A tyrosine on a β-strand, next to a helix studded with glutamates and aliphatic side chains, marked the site on this Desulfobotulus glutaredoxin where a nanobody was modelled. All structures and binding effects described here were predicted by computation, and none was measured.

Target: MKGTDQNKSDQNKSDTVTLYSLSTCSHCKSTKQLLNECSVAYSFTDVDMLDQEERALILKELRELNPRCSFPTIVINDRVIVGFRENEIREALGL

Starting nanobody: QVQLVESGGGLVQPGRSLRLSCAASGYSIVFFKTAWYRQAPGKQRELVASIFLRRLIDYADSVKGRFTISRDNGKNTVYLQMNSLKPEDTAVYYCNVSRSDYWGQGTQVTVSS

Here is the predicted structure of the unmutated complex.
């Protein structure tokens, strides 16, 4: 499975990675690169590319996960990781 | 354009089951909280269940063990499986995204012998 793909395998109760990102953010690009290199399936949204209505809704949700509303914000299962913290990300993924 | 469409309501006898669907368009349900609310005549709308991400699921005490919220990301649809229905579950059921002003039209569930 590849990143970005919202696929039907969500019926699996296995780990899911969700990434809140900005298209212009170097740490977000590094996060995507790490996940791709490790062949980790993930979903992402580039919040800066959303229309105004959808962006407002997603920032509301992001504040519940990460009050600073900073990027990247990475959710692995129920664990929220703020920023490109490579060792922490690998640990959460069991790598 | 954000749009939510509920379906699956009906008239059923106590003890039976129904499955409600909330079909979303104009956004991806993966990144947002979706919640089912219900409103019985003369009562305020109350939260029934919510789902955020994969595992952030919450239920009202009155439905725990009987109702299950789930989603199918491929169909961009959120479900409410309602088992062991009781007359007290009679209400119009609405889905909502992120506690926003976006609601579906509602679907009537009537549980009556």
């Amino acid at each position: 499975m590849k990143g970005t793909d919202q696929n039907k395998s969500d019926q699996n109760k296995s780990d899911t990675v969700t990434l809140y990102s900005l298209s212009t953010c170097s740490h977000c690009k590094s996060t995507k690169q790490l996940l791709n290199e490790c062949s980790v399936a993930y979903s992402f949204t580039d919040v800066d590319m959303l229309d105004q209505e959808e962006r407002a809704l997603i920032l509301k949700e992001l504040r519940e996960l990460n009050p600073r509303c900073s990027f990247p914000t990475i959710v692995i299962n129920d664990r929220v990781i703020v920023g490109f913290r490579e060792n922490e990300i690998r640990e959460a993924l069991g790598l | 354009q954000v749009q939510l469409v509920e379906s699956g309501g009906g008239l059923v006898q106590p003890g039976r089951s129904l499955r409600l669907s909330c079909a979303a368009s104009g956004y991806s349900i993966v990144f947002f909280k979706t919640a089912w609310y219900r409103q019985a005549p003369g009562k305020q709308r109350e939260l029934v269940a919510s789902i955020f991400l994969r595992r952030l699921i919450d239920y009202a005490d009155s439905v725990k063990g009987r109702f299950t919220i789930s989603r199918d990301n491929g169909k961009n649809t959120v479900y409410l499986q309602m088992n062991s229905l009781k007359p007290e579950d009679t209400a119009v059921y609405y889905c909502n995204v992120s506690r926003s002003d976006y609601w579906g039209q509602g679907t009537q569930v009537t549980v009556s012998s």

Numbering runs sequentially along each chain, without an antibody scheme. At the start, the nanobody's CDR1 lay against that tyrosine, Y20, and the helix. CDR2 reached the target's L65 and V75, and CDR3 met its E53 and E61. Each design was made from, and compared with, the best design so far.

F32Y, in CDR1, ranked far lower, and no reliable complex emerged. The phenylalanine had rested on the target's L57 and I58, a greasy patch that may have had no room or partner for a hydroxyl.

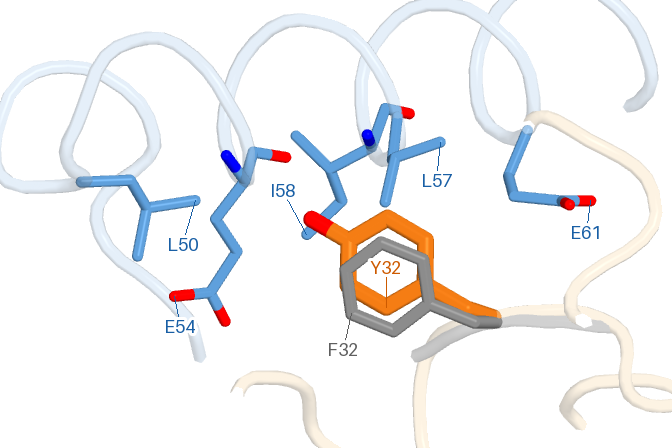
F32Y laid onto the earlier pose near target L57 and I58, with the old side chain gray, the new one orange and target residues blue. In every panel, a dashed line is a polar contact in that particular model; the text counts only contacts that most of the models share.

F31T was strongly disfavored by the calculation, leaving the binding mode uncertain. The CDR1 ring had spanned target T18, Y20, S43, F44, T45 and I58, with a backbone hydrogen bond to Y20. Threonine was probably too small to bridge strands and helix.

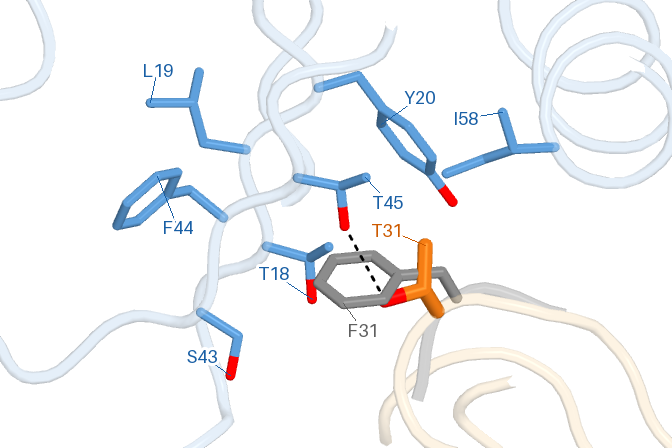
F31T beside target T18, Y20, F44 and I58.

V30P in CDR1 with S100G in CDR3 scored far below the start and could not be placed reliably. The old residues only grazed target S43 and L57, respectively, so altered loop conformation seemed a likelier cause than lost contacts.

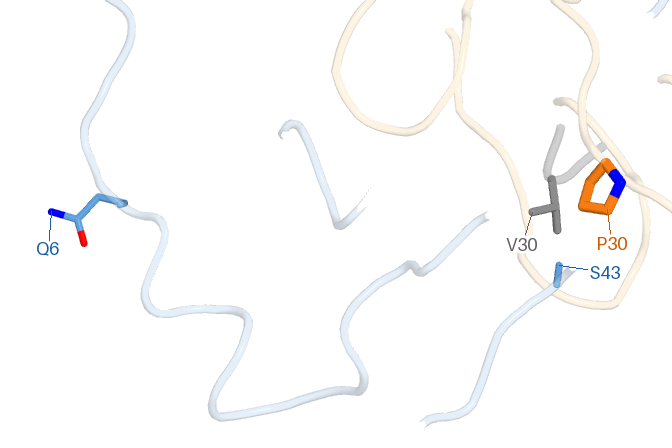
V30P near target Q6 and S43.

F32L brought a predicted gain and became the best design so far. Leucine kept the contacts with target L57 and I58. The nanobody's Y27 gained a hydrogen bond to target E53 and contact with L57, although F31 lost its backbone bond to Y20. A smaller hydrophobic side chain may have let CDR1 settle closer to the helix.

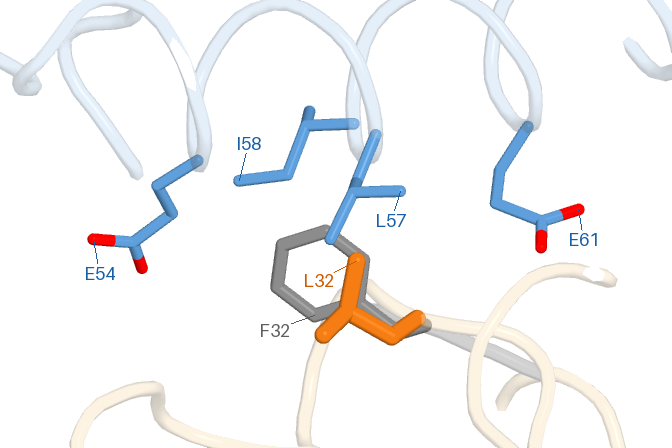
F32L against target L57 and I58.

V97A with S98R, both in CDR3, was predicted to destabilize the complex greatly. V97 had no persistent target contact, but S98 had touched target L57 and hydrogen-bonded to E61 and, through backbone, K60. Arginine traded these for salt bridges to E61 and E64, while the nanobody's Y27 lost E53 and L57. Complementary charge was not enough, though either mutation could have been responsible.

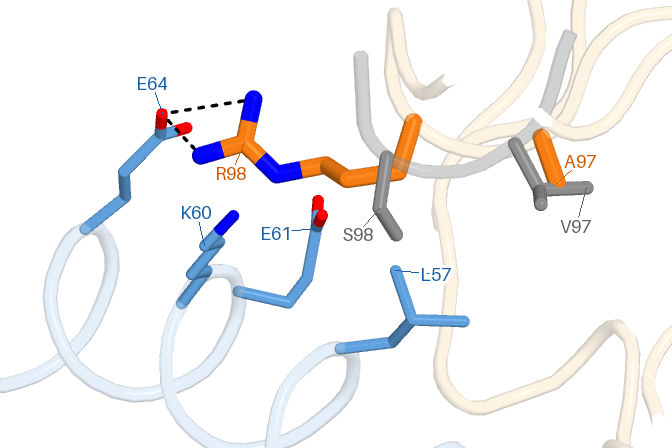
S98R and V97A near target K60, E61 and E64.

L53W, in CDR2, ranked far lower and gave no dependable model. Leucine had fitted against T18 and V75 on the target's strands, where an indole was probably too bulky.

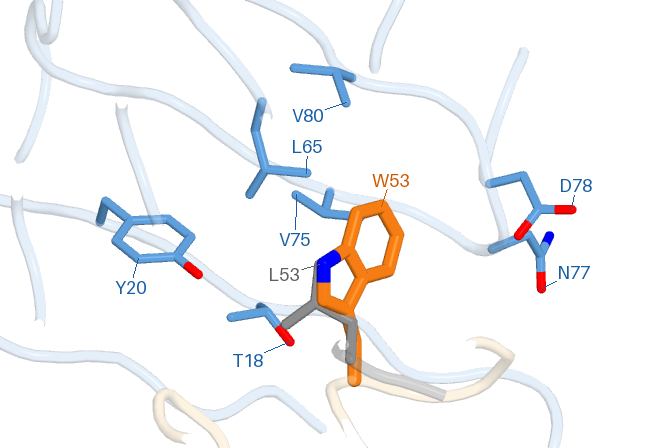
L53W near target T18 and V75.

Combining V30I and L32K produced a large predicted loss and an unresolved pose. Lysine put a charge where leucine had covered target L57 and I58, a plausible cause, though its effect was not separated from that of V30I.

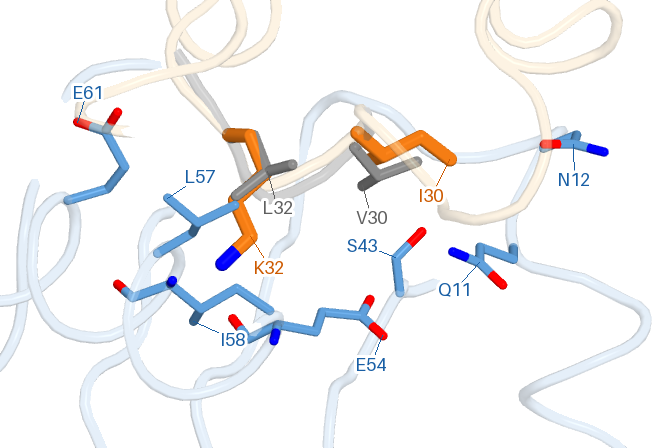
L32K and V30I laid onto the earlier pose near target S43, L57 and I58.

Y27F with S98G scored below the best design so far. Without its hydroxyl, the CDR1 ring lost the bond to target E53 and only brushed E54, while glycine gave up the bonds to K60 and E61. A new salt bridge from the nanobody's R99 to E61 apparently did not compensate.

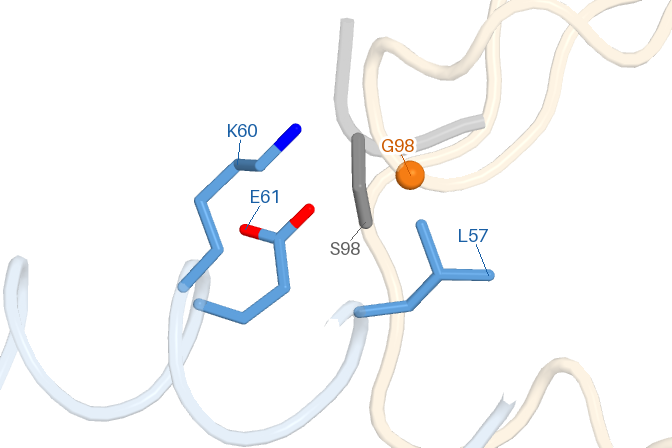
S98G near target L57, K60 and E61.

The calculation disfavored R55N with S98Y. In CDR2, asparagine exchanged arginine's contact with target N77 for hydrogen bonds to D78. Tyrosine, however, kept none of serine's contacts, and the nanobody's Y27 left E53 and L57. The losses along the helix may have outweighed the new bonds.

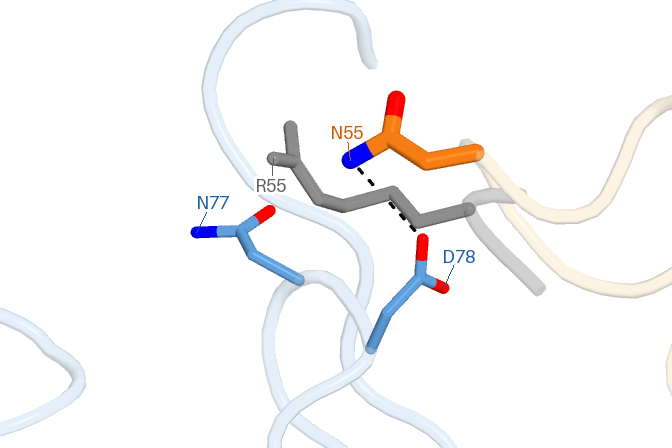
R55N beside target N77 and D78.

Y102W, in CDR3, ranked lower. Tryptophan preserved the hydrogen bond to target E53 and also reached L57, but the nanobody's Y27 lost its packing against both, and R55 left N77. The larger ring may have competed with Y27 for the same surface.

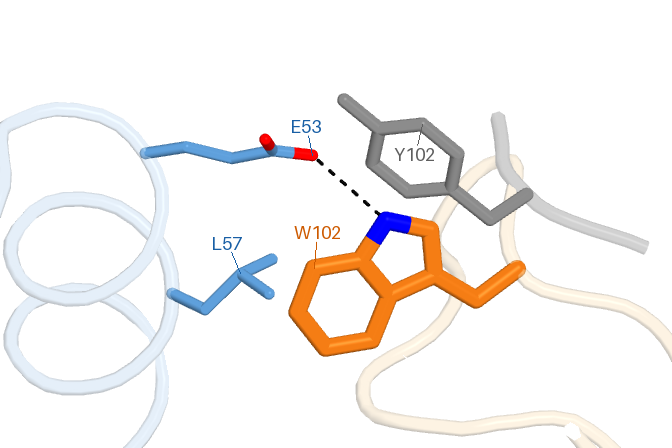
Y102W beside target E53 and L57.

R99I was predicted to destabilize the complex severely, and no trustworthy pose remained. This CDR3 arginine had formed a salt bridge with target E64, which isoleucine could not replace on so acidic a surface.

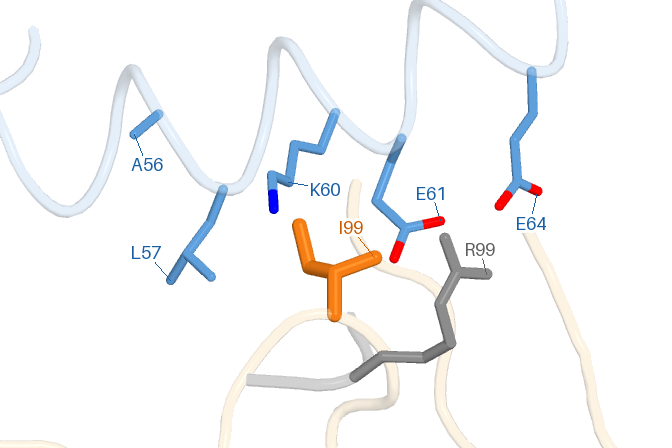
R99I near target E61 and E64.

Y27F with R55Q gave a predicted loss. Phenylalanine retained target E54 but lost E53 and L57, while glutamine kept N77 and added T16. Both designs carrying Y27F thus fell back, which suggested a role for the hydroxyl, although neither tested it alone.

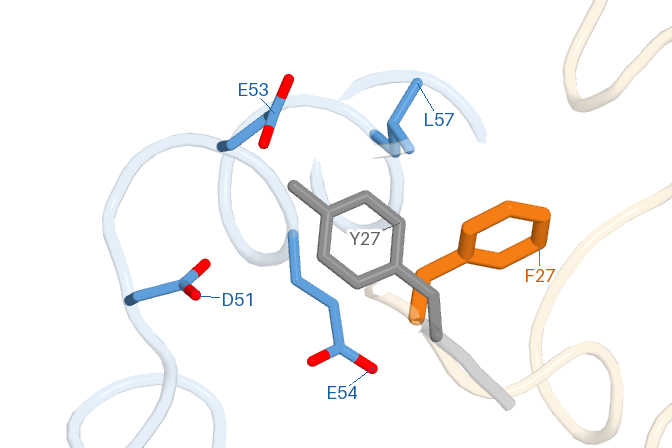
Y27F near target E53, E54 and L57.

V97Y scored far below the best design so far, with no convincing complex. Valine had made no lasting target contact, so lost contacts did not explain this; the bulky ring may have disturbed the base of CDR3.

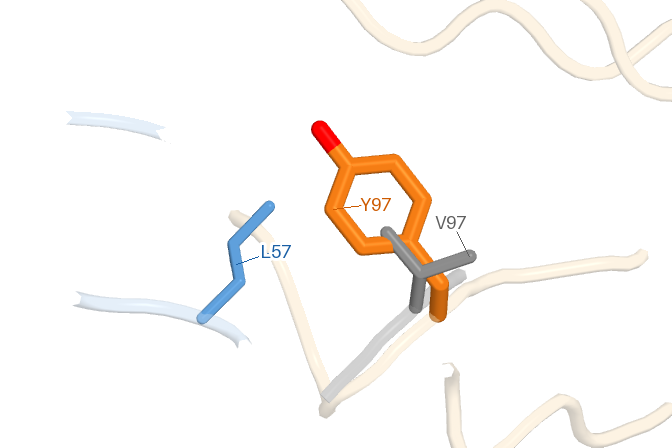
V97Y near target L57.

F52K with S98Y left the ranking about unchanged and was not kept. F52, in CDR2, had lain against target E61 and L65, and neither new side chain held any target contact. The pose shifted, with the nanobody's V2 and S28 making backbone hydrogen bonds to target E53 and E54, and its R54 meeting D78. That rearrangement may have offset the losses.

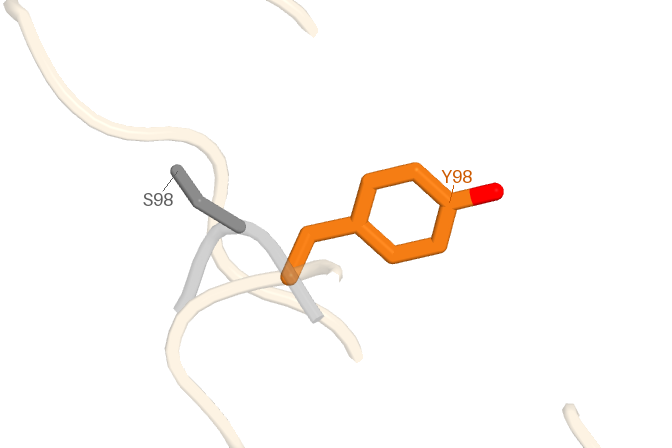
S98Y with the old binder laid onto the new pose, and no target residue close enough to draw.

R55N with L56F was favored by the calculation and, added to F32L, became the best design so far. Asparagine now only skimmed target N77 and D78, while phenylalanine lay against D78 in place of leucine's glancing contact with L65. The ring may have extended the interface over this target loop, but the credit belonged to the pair.

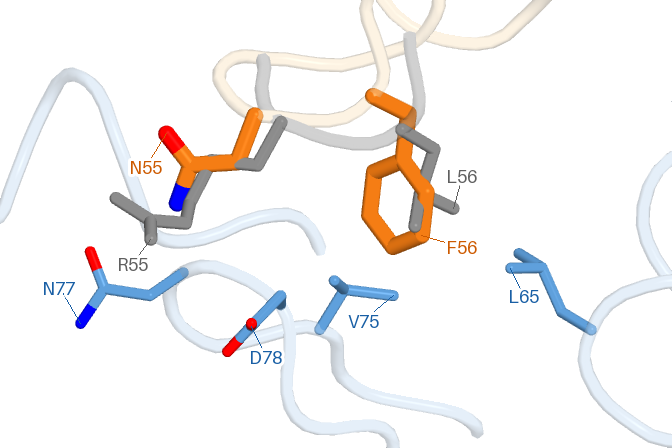
R55N and L56F near target L65, N77 and D78.

L32F with F52V ranked far lower. The restored phenylalanine kept target L57 and I58 but touched E54 instead of E61. Valine lost L65 and scarcely reached E61. Undoing a favored mutation and uncovering this part of the helix could both have contributed.

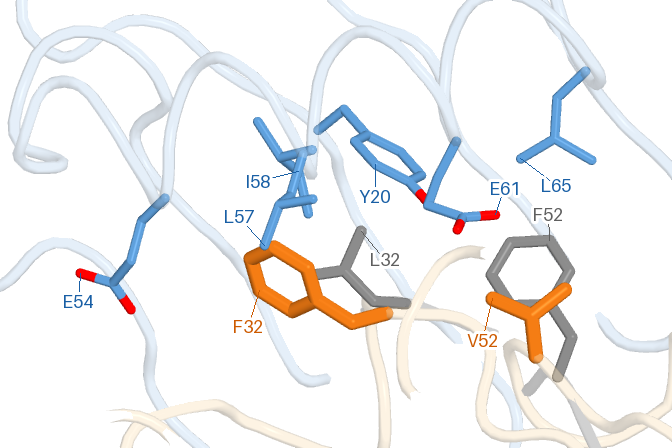
L32F and F52V near target L57, I58, E61 and L65.

V30L scored level with the best design so far and was not carried forward. Leucine reached target D15, whereas valine had grazed S43. An aliphatic contact with an aspartate at the rim presumably offered little.

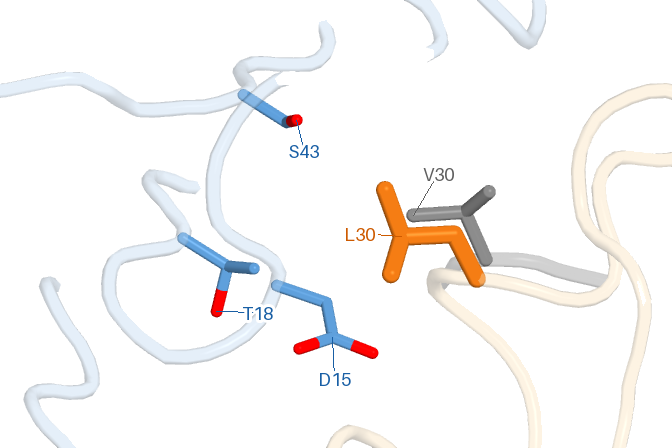
V30L near target D15 and S43.

Y27G with F31V led to a large predicted loss, with no credible binding mode. Both CDR1 rings were gone, one from target E54 and the other from the surface around Y20. This agreed with F31T, although glycine may also have loosened the loop.

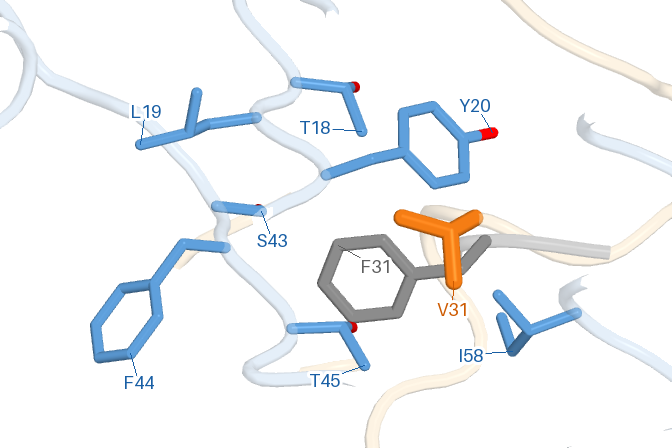
F31V near target Y20, F44 and I58.

S100A with Y102R was disfavored. Alanine, like serine, only brushed target L57. Arginine replaced tyrosine's hydrogen bond to E53 with a salt bridge but lost its contact with L57, suggesting that ring packing was worth more here than charge.

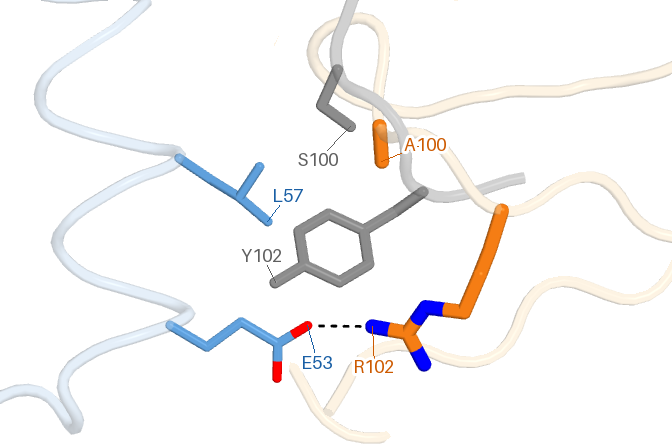
Y102R and S100A near target E53 and L57.

The best design overall carried F32L, R55N and L56F. It ranked far above the start, and its interface was predicted with confidence.

Final nanobody: QVQLVESGGGLVQPGRSLRLSCAASGYSIVFLKTAWYRQAPGKQRELVASIFLRNFIDYADSVKGRFTISRDNGKNTVYLQMNSLKPEDTAVYYCNVSRSDYWGQGTQVTVSS

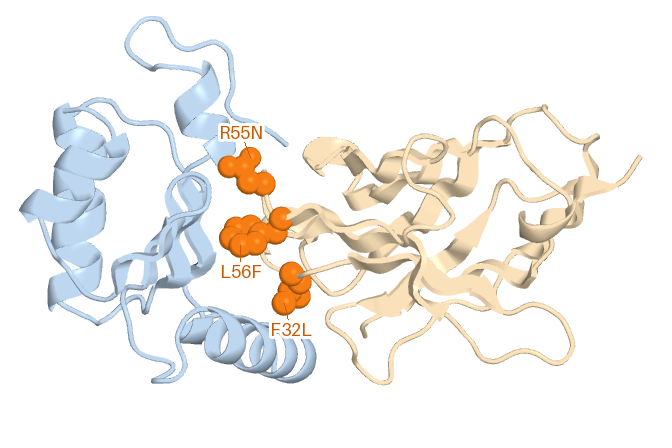
The final complex, with the target pale blue, the nanobody pale orange and the mutated side chains as orange spheres.

Taken together, the predictions favored a hydrophobic center on the nanobody: aromatic F31 across the target's Y20 and neighboring strand, leucine at 32 on L57 and I58, and the modestly sized L53 against T18 and V75. In this pose F52 covered target E61 and L65, and the N55 and F56 pair suited the loop at D78. Along the helix, the favored residues were tyrosines at 27 and 102, near target E54 and E53, serine at 98 for its hydrogen bond to E61, and arginine at 99, although its salt bridge was not a feature of the final model.

The predictions argued against shrinking position 31, putting polar groups at 32, or adding bulk at 53, 97 or 102. Acidic as the helix was, designs that introduced arginines to pair with its glutamates ranked lower, so the calculation seemed to prefer close fit over added charge.